Our target is the damage-control phosphatase ARMT1-like metal-binding domain-containing protein from Helicobacter.

Here is the target sequence: MRTTLECLECLRTQAKRTLYYHTATQASFALPILDSLPLCPPPKLAVPVYESISAFVGKSDLYKEQKTRSIQKARQALQQIQASITAPHSLEFGIRLAALGNIIDYGSASGFDVESCLFDMDSMEFAIYDIEHLGQKLASAQELVYIGDNAGEDVFDSAFINILLALYPKLKVYYFTRGAPIINDITLQDLHDNNSPILEVCEVVDSGVRSPGFLYEYASSQAKELYDRADVVLAKGMGNFECLEDRVDSRVFLLFKIKCAVVARFLQQPQGSFVLKNLRAS

And here is the starting minibinder: SRMENLVANAESMVSKSEKILEEVQDNPEDAEFIEDAIATLEELLAVIKELLEKLEEAGEDDNDILDEGEAYFDKAVEIFDKVERIYERYKRNR

Co-folded model of the target and the binder:
Amino acid sequence: MRTTLECLECLRTQAKRTLYYHTATQASFALPILDSLPLCPPPKLAVPVYESISAFVGKSDLYKEQKTRSIQKARQALQQIQASITAPHSLEFGIRLAALGNIIDYGSASGFDVESCLFDMDSMEFAIYDIEHLGQKLASAQELVYIGDNAGEDVFDSAFINILLALYPKLKVYYFTRGAPIINDITLQDLHDNNSPILEVCEVVDSGVRSPGFLYEYASSQAKELYDRADVVLAKGMGNFECLEDRVDSRVFLLFKIKCAVVARFLQQPQGSFVLKNLRAS
Amino acid sequence: SRMENLVANAESMVSKSEKILEEVQDNPEDAEFIEDAIATLEELLAVIKELLEKLEEAGEDDNDILDEGEAYFDKAVEIFDKVERIYERYKRNR
């Protein structure tokens, strides 16, 4: 998806917020100027912006503490949800569980009770819902590439992967992390530092991607090989959608909430809706 | 500390908005918006300062207090971005 003026404004606001978290004194730090609309997806523009902030404040991981808190809060939330759930689960339940991980506000003091989480899962409205295509692809699949998004979501992704392995016992899952700290996106280091349950349920792969969305050109040779041979690719979050949506690839499914007006207009679907979209030709 | 940074930056937002208000007095709609923004920024700053005091009394980092402070600060950033956009528009039309 191509970057718009609204995307540039959003990036600038998010970058300022990040800078303010790390410095009390507003030196004349100039964020990299994005005066023109480059022909690239928004996640590609985030890379030089956040690298400039990291260099200025002298920290490679600007969100380390927030990611730690998010993963710990996610573990507590999942433990309580699992204690309330006793039956085998459908693919639909697994999808909603993974999507719940994307919408929980890990940075808030409120919102972590079982009844609220279960209500949020039940009230999800999918504007695009290619679950039948996903089930058909998974039924004959041997290898799934699962592309993660933000820290904390890895915990709910692990629960969904357990459901997938129960439904499709022959499936091999590779969970892709980002290759470097970028905003609150999940890295392999974050998983190890926090003993994420994802490490016990599937093979985790550092993709080498340093953008907050899966840009194939940034992927390591190992990640490219796994991506290319996978029978199914499931990618979480709007950043991965923005990077992958311009390709026709019937193996690829995108699971995310429409969080901004730009994506809502692009898809012609309501903001706040959930999307499970297969990248097949239409 | 993280919370001390938030307080200092929110104080700067109030001060900068007050300076902008002085410059835009000849546009009543812009001046009214910025006056309302300053009042809201001052309310948010007061809450963030209270959270810093609670954090200092706890003697250790409290993740819930830090998360709450960041949430209020994020609202302050959104308001201040609007003040800055109004000022940029005003300067172009001057």

Every structure and outcome I describe is computed rather than measured, so real binding may differ.

We begin with the substitution E84→F, in helix 3 of the binder. The predicted verdict is a large loss. E84 forms a salt bridge with the target's K16, which an uncharged ring cannot do. That may be the cost, but the variant cannot be placed reliably on the target, so its contacts are unknown. The starting design remains our template, the best design so far, on which each variant is built.

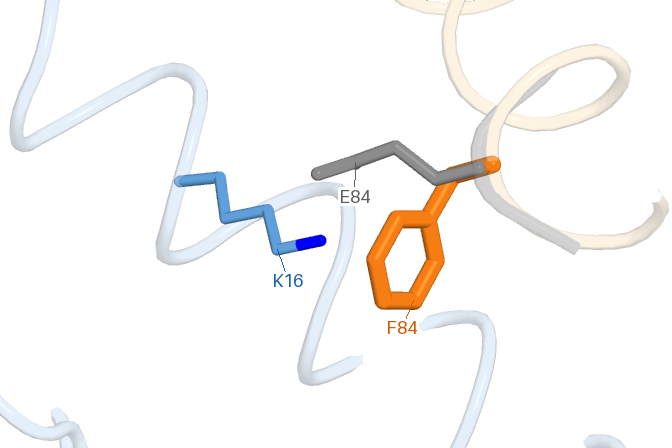
E84→F is laid onto the earlier design's pose, with the old side chain in gray, the new one in orange and the target's K16 in blue. These views use one predicted model apiece and draw its polar contacts as dashes; a bond that most other predictions lack is treated as absent in the text.

Relative to the template, D74→A, also in helix 3, is predicted to make a poorer binder. The aspartate rests against the target's R17, pairs with its charge and hydrogen-bonds to the target's Y21. Alanine keeps only the packing on R17. Elsewhere, binder R2 gains a salt bridge to target E65 and binder V77 meets target R17, apparently without making up the difference. We keep D74.

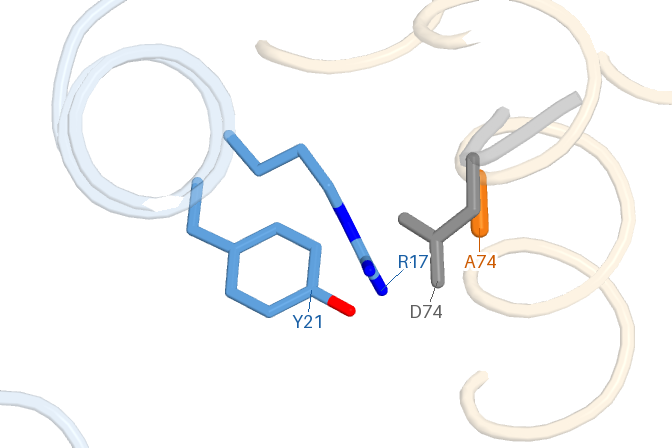
D74→A is shown with the target's R17 and Y21.

Now take a longer side chain there, D74→M. The expected effect on affinity is detrimental. Methionine offers more nonpolar surface than alanine, but it too lacks a charge to pair with the target's R17. That explanation is only an inference, since this complex is too uncertain to read contacts from. The template stands.

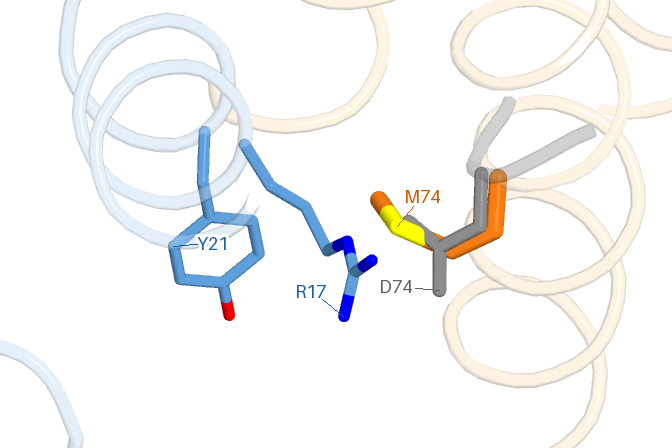
D74→M appears beside the target's R17 and Y21.

Over in binder helix 1, the model suggests that E18→R leaves affinity higher than before. Neither side chain holds a steady contact with the target. Elsewhere, binder N5 gains a hydrogen bond to the backbone of target H22, and binder E68 settles against target A109. The charge reversal may act indirectly, though the contacts don't tell us how. R18 goes into the template.

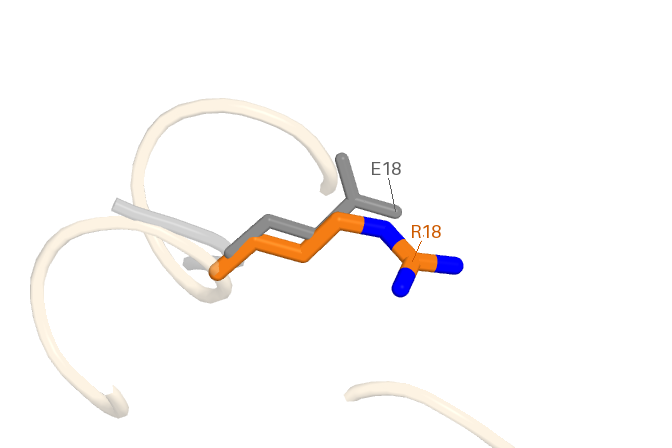
E18→R is shown with no target residue near enough to draw.

Back in helix 3, we try D74→N. The computed verdict is a large loss. Asparagine, nearly the same shape as aspartate, still touches the target's R17 and hydrogen-bonds to its Y21, but the salt bridge is gone. Binder R2 also loses its bond to the backbone of target Y21, while binder E68 and F73 come away from target A109 and Y21, respectively. Alanine, methionine and asparagine all point to the negative charge as what matters, and D74 stays.

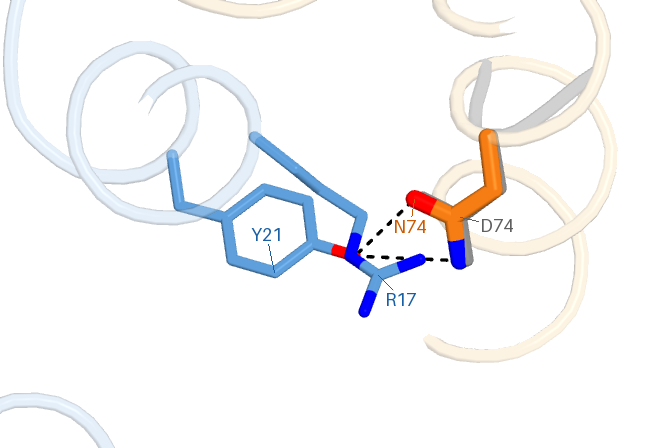
D74→N is drawn with the target's R17 and Y21.

Compared with the template, M13→F in helix 1 gives a better predicted binder. Both residues lie against the target's Y20, so the partner is unchanged. Plausibly a flat, rigid ring fits that tyrosine better than a flexible methionine does, and gives up less freedom on binding. We carry F13 forward along with R18.

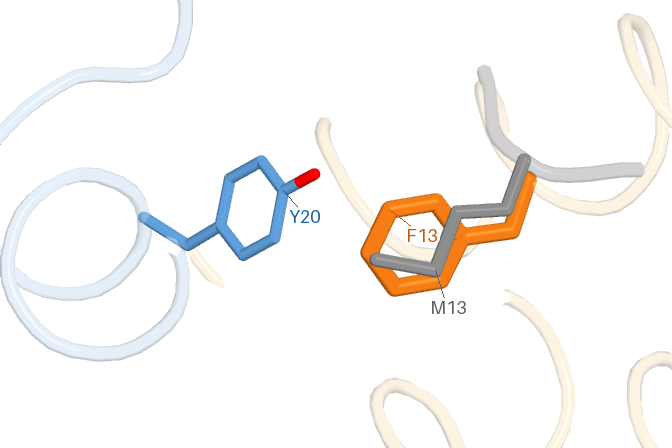
M13→F is shown next to the target's Y20.

What about F13→I at the same site? The predicted effect on affinity is strongly detrimental. Where phenylalanine leans on the target's Y20, isoleucine makes no lasting contact with the target. Being hydrophobic seems insufficient: methionine and phenylalanine both reach the tyrosine, and the shorter, branched isoleucine apparently falls short. The template keeps F13.

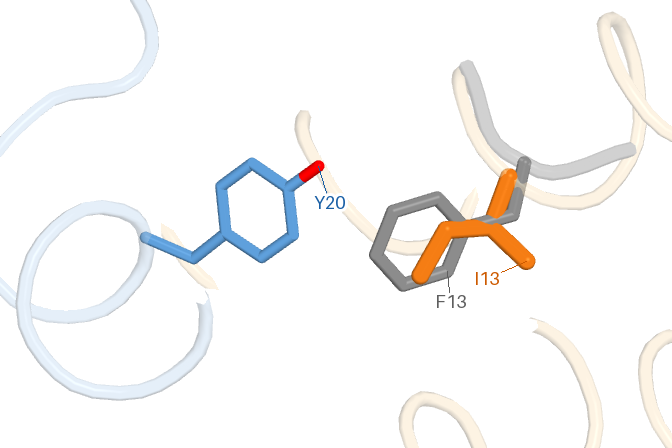
F13→I appears with the target's Y20.

The model suggests that L6→W, also in helix 1, leaves affinity far lower than before. Tryptophan packs against the target's Y21, as leucine does, but its neighbors suffer. Binder R2 and N5 lose their hydrogen bonds to the backbone of that tyrosine, and R2 also loses its bond to target Q66. My reading is that the bulky ring crowds this part of the interface. We stay with L6.

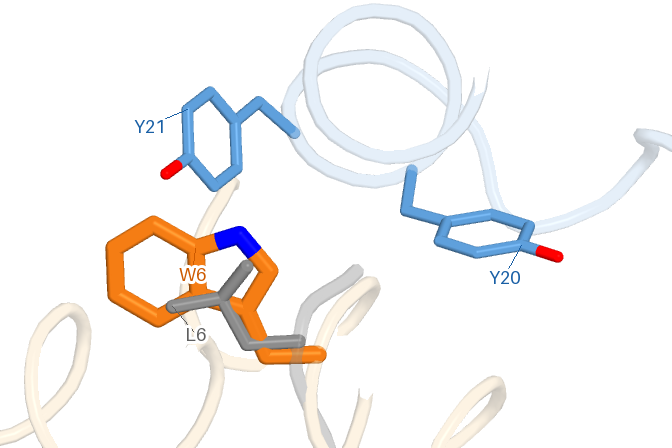
L6→W is drawn alongside the target's Y20 and Y21.

One helical turn along comes N9→S. The verdict, as modelled, is a large loss. Asparagine hydrogen-bonds to the backbone of target Y20 and T23, packs against Y20 and bonds to target Q26. Serine retains only the backbone bonds, probably because it is too short for the rest. Binder N5 also leaves target T23, and binder V77 shifts from target Y20 to R17. A new salt bridge from binder E78 to target R17, and packing of binder R85 against target E9, do not appear to compensate. N9 is retained.

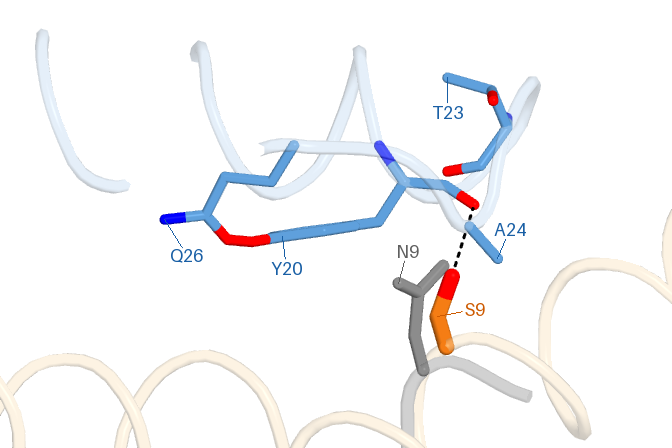
N9→S is shown among the target's Y20, T23, A24 and Q26.

Relative to the template, R2→F, at the start of helix 1, is expected to make a better binder. Arginine packs against target Y21, hydrogen-bonds to its backbone and to target Q66, and forms a salt bridge with target E65, but it also sits near the like charge of target R69. Phenylalanine keeps just the packing on Y21. Relief from repulsion, or a good fit between rings, may outweigh polar contacts that must compete with water. F2 joins F13 and R18 in the template.

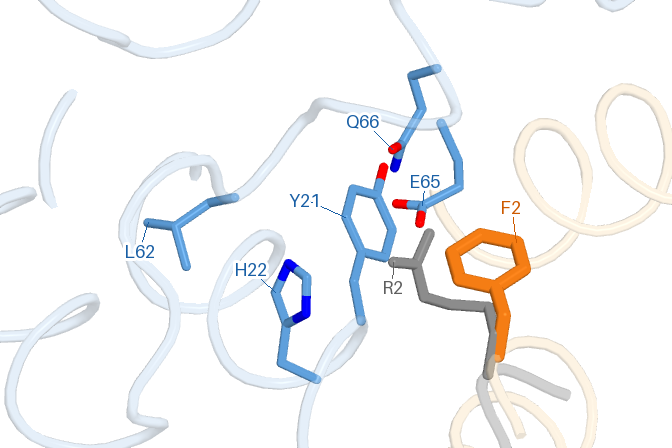
R2→F appears with the target's Y21, H22, L62, E65 and Q66.

Returning to helix 3, we have N63→D. Essentially no effect on affinity is expected. Asparagine rests on the target's R69 and hydrogen-bonds to its Q72. Aspartate keeps the packing, drops the bond and forms no salt bridge, despite the positive charge nearby. Farther off, binder D81 picks up packing against target T13. The template keeps N63.

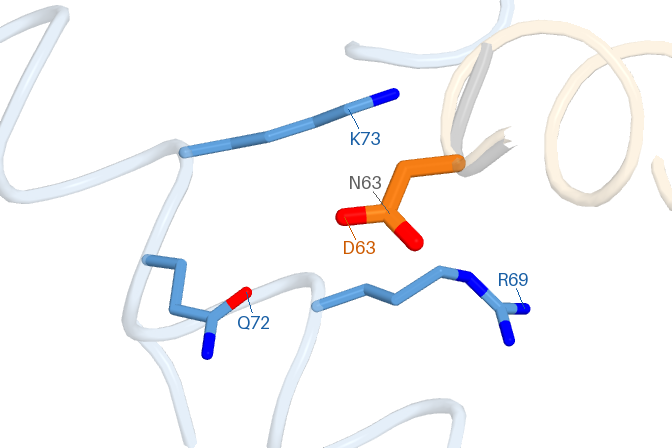
N63→D is drawn with the target's R69, Q72 and K73.

For S12→A, in helix 1, the model suggests that affinity ends up lower than before. Neither serine nor alanine engages the target consistently, so the contacts leave this result unexplained. Alanine generally favors helices, but that is no guarantee of a better design. S12 stays.

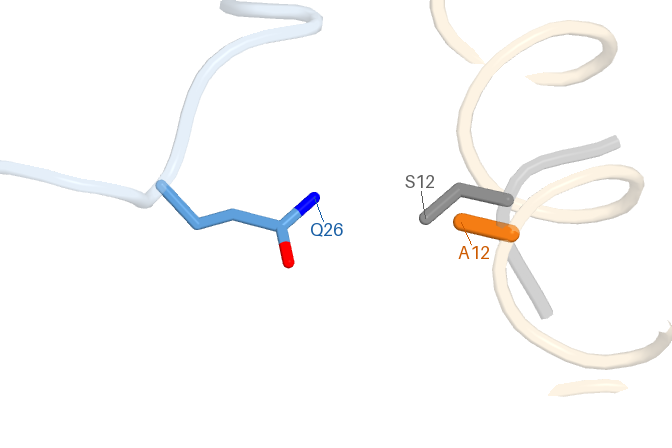
S12→A is shown near the target's Q26.

Next we put a ring into helix 3, with N63→Y. The predicted verdict is neutral. Tyrosine still lies against the target's R69, and replaces the hydrogen bond to target Q72 with packing on that same residue. Since asparagine, aspartate and tyrosine fare about equally, that bond looks dispensable. The template is unchanged.

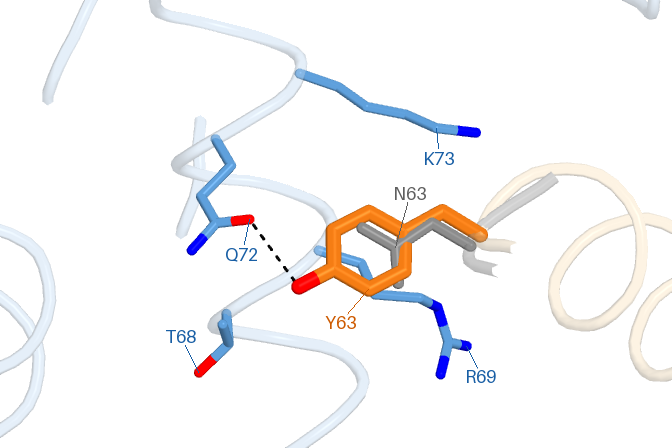
N63→Y appears among the target's T68, R69, Q72 and K73.

Against the template, F73→M in helix 3 makes a far poorer predicted binder. Phenylalanine touches both Y20 and Y21 of the target, whereas methionine holds only Y20. Binder D67 gains a contact with target G107, seemingly to little benefit. I infer that the broad ring spans the neighboring tyrosines in a way a slender chain cannot. We keep F73.

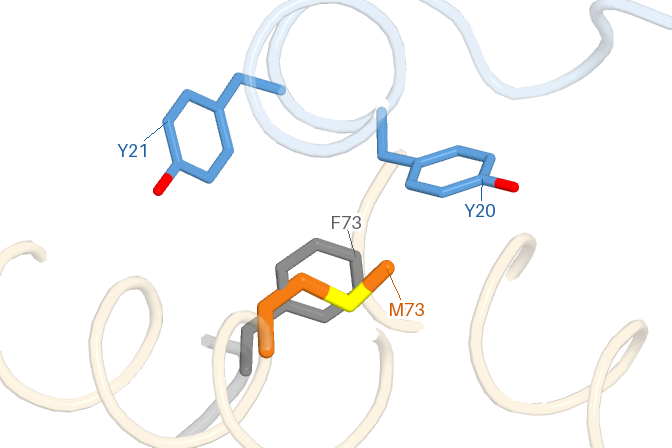
F73→M is shown with the target's Y20 and Y21.

The best design overall therefore carries R2→F, M13→F and E18→R. It is predicted to bind far better than the starting design, and its interface is modelled with confidence.

Here is its sequence: SFMENLVANAESFVSKSRKILEEVQDNPEDAEFIEDAIATLEELLAVIKELLEKLEEAGEDDNDILDEGEAYFDKAVEIFDKVERIYERYKRNR

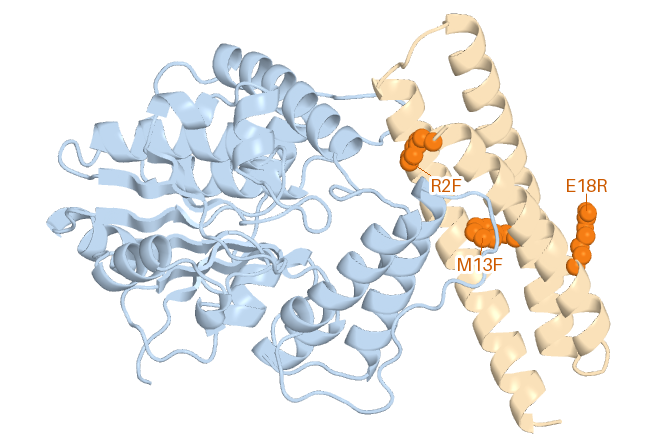
The whole final complex is shown with the target in pale blue, the binder in pale orange and the side chains that differ from the start as orange spheres.

So what does this target want from a binder? The predictions favor a close-fitting cover for its Y20 and Y21. On the binder, that means phenylalanine at 2 and leucine at 6 against Y21, phenylalanine at 13 against Y20, and phenylalanine at 73 across both. Beside them, asparagine at binder position 9 ties into the target's backbone and reaches its Q26.

Around that core, the predictions favor acidic residues facing the target's positive charges: binder D74 for target R17 and, on thinner evidence, binder E84 for target K16. Binder D64, D67 and E70 also form salt bridges in the target's R69 and K73 patch, though no variant tests them. Binder position 63 tolerates the substitutions tried, while arginine at 18 and serine at 12 are preferred without any steady target contact.

What the predictions disfavor in the binder is removing the charge at 74 or 84, shortening the reach at 9 or 13, putting tryptophan's bulk at 6, or giving up the ring at 73. A positive charge at position 2, close to the target's R69, may also be best avoided.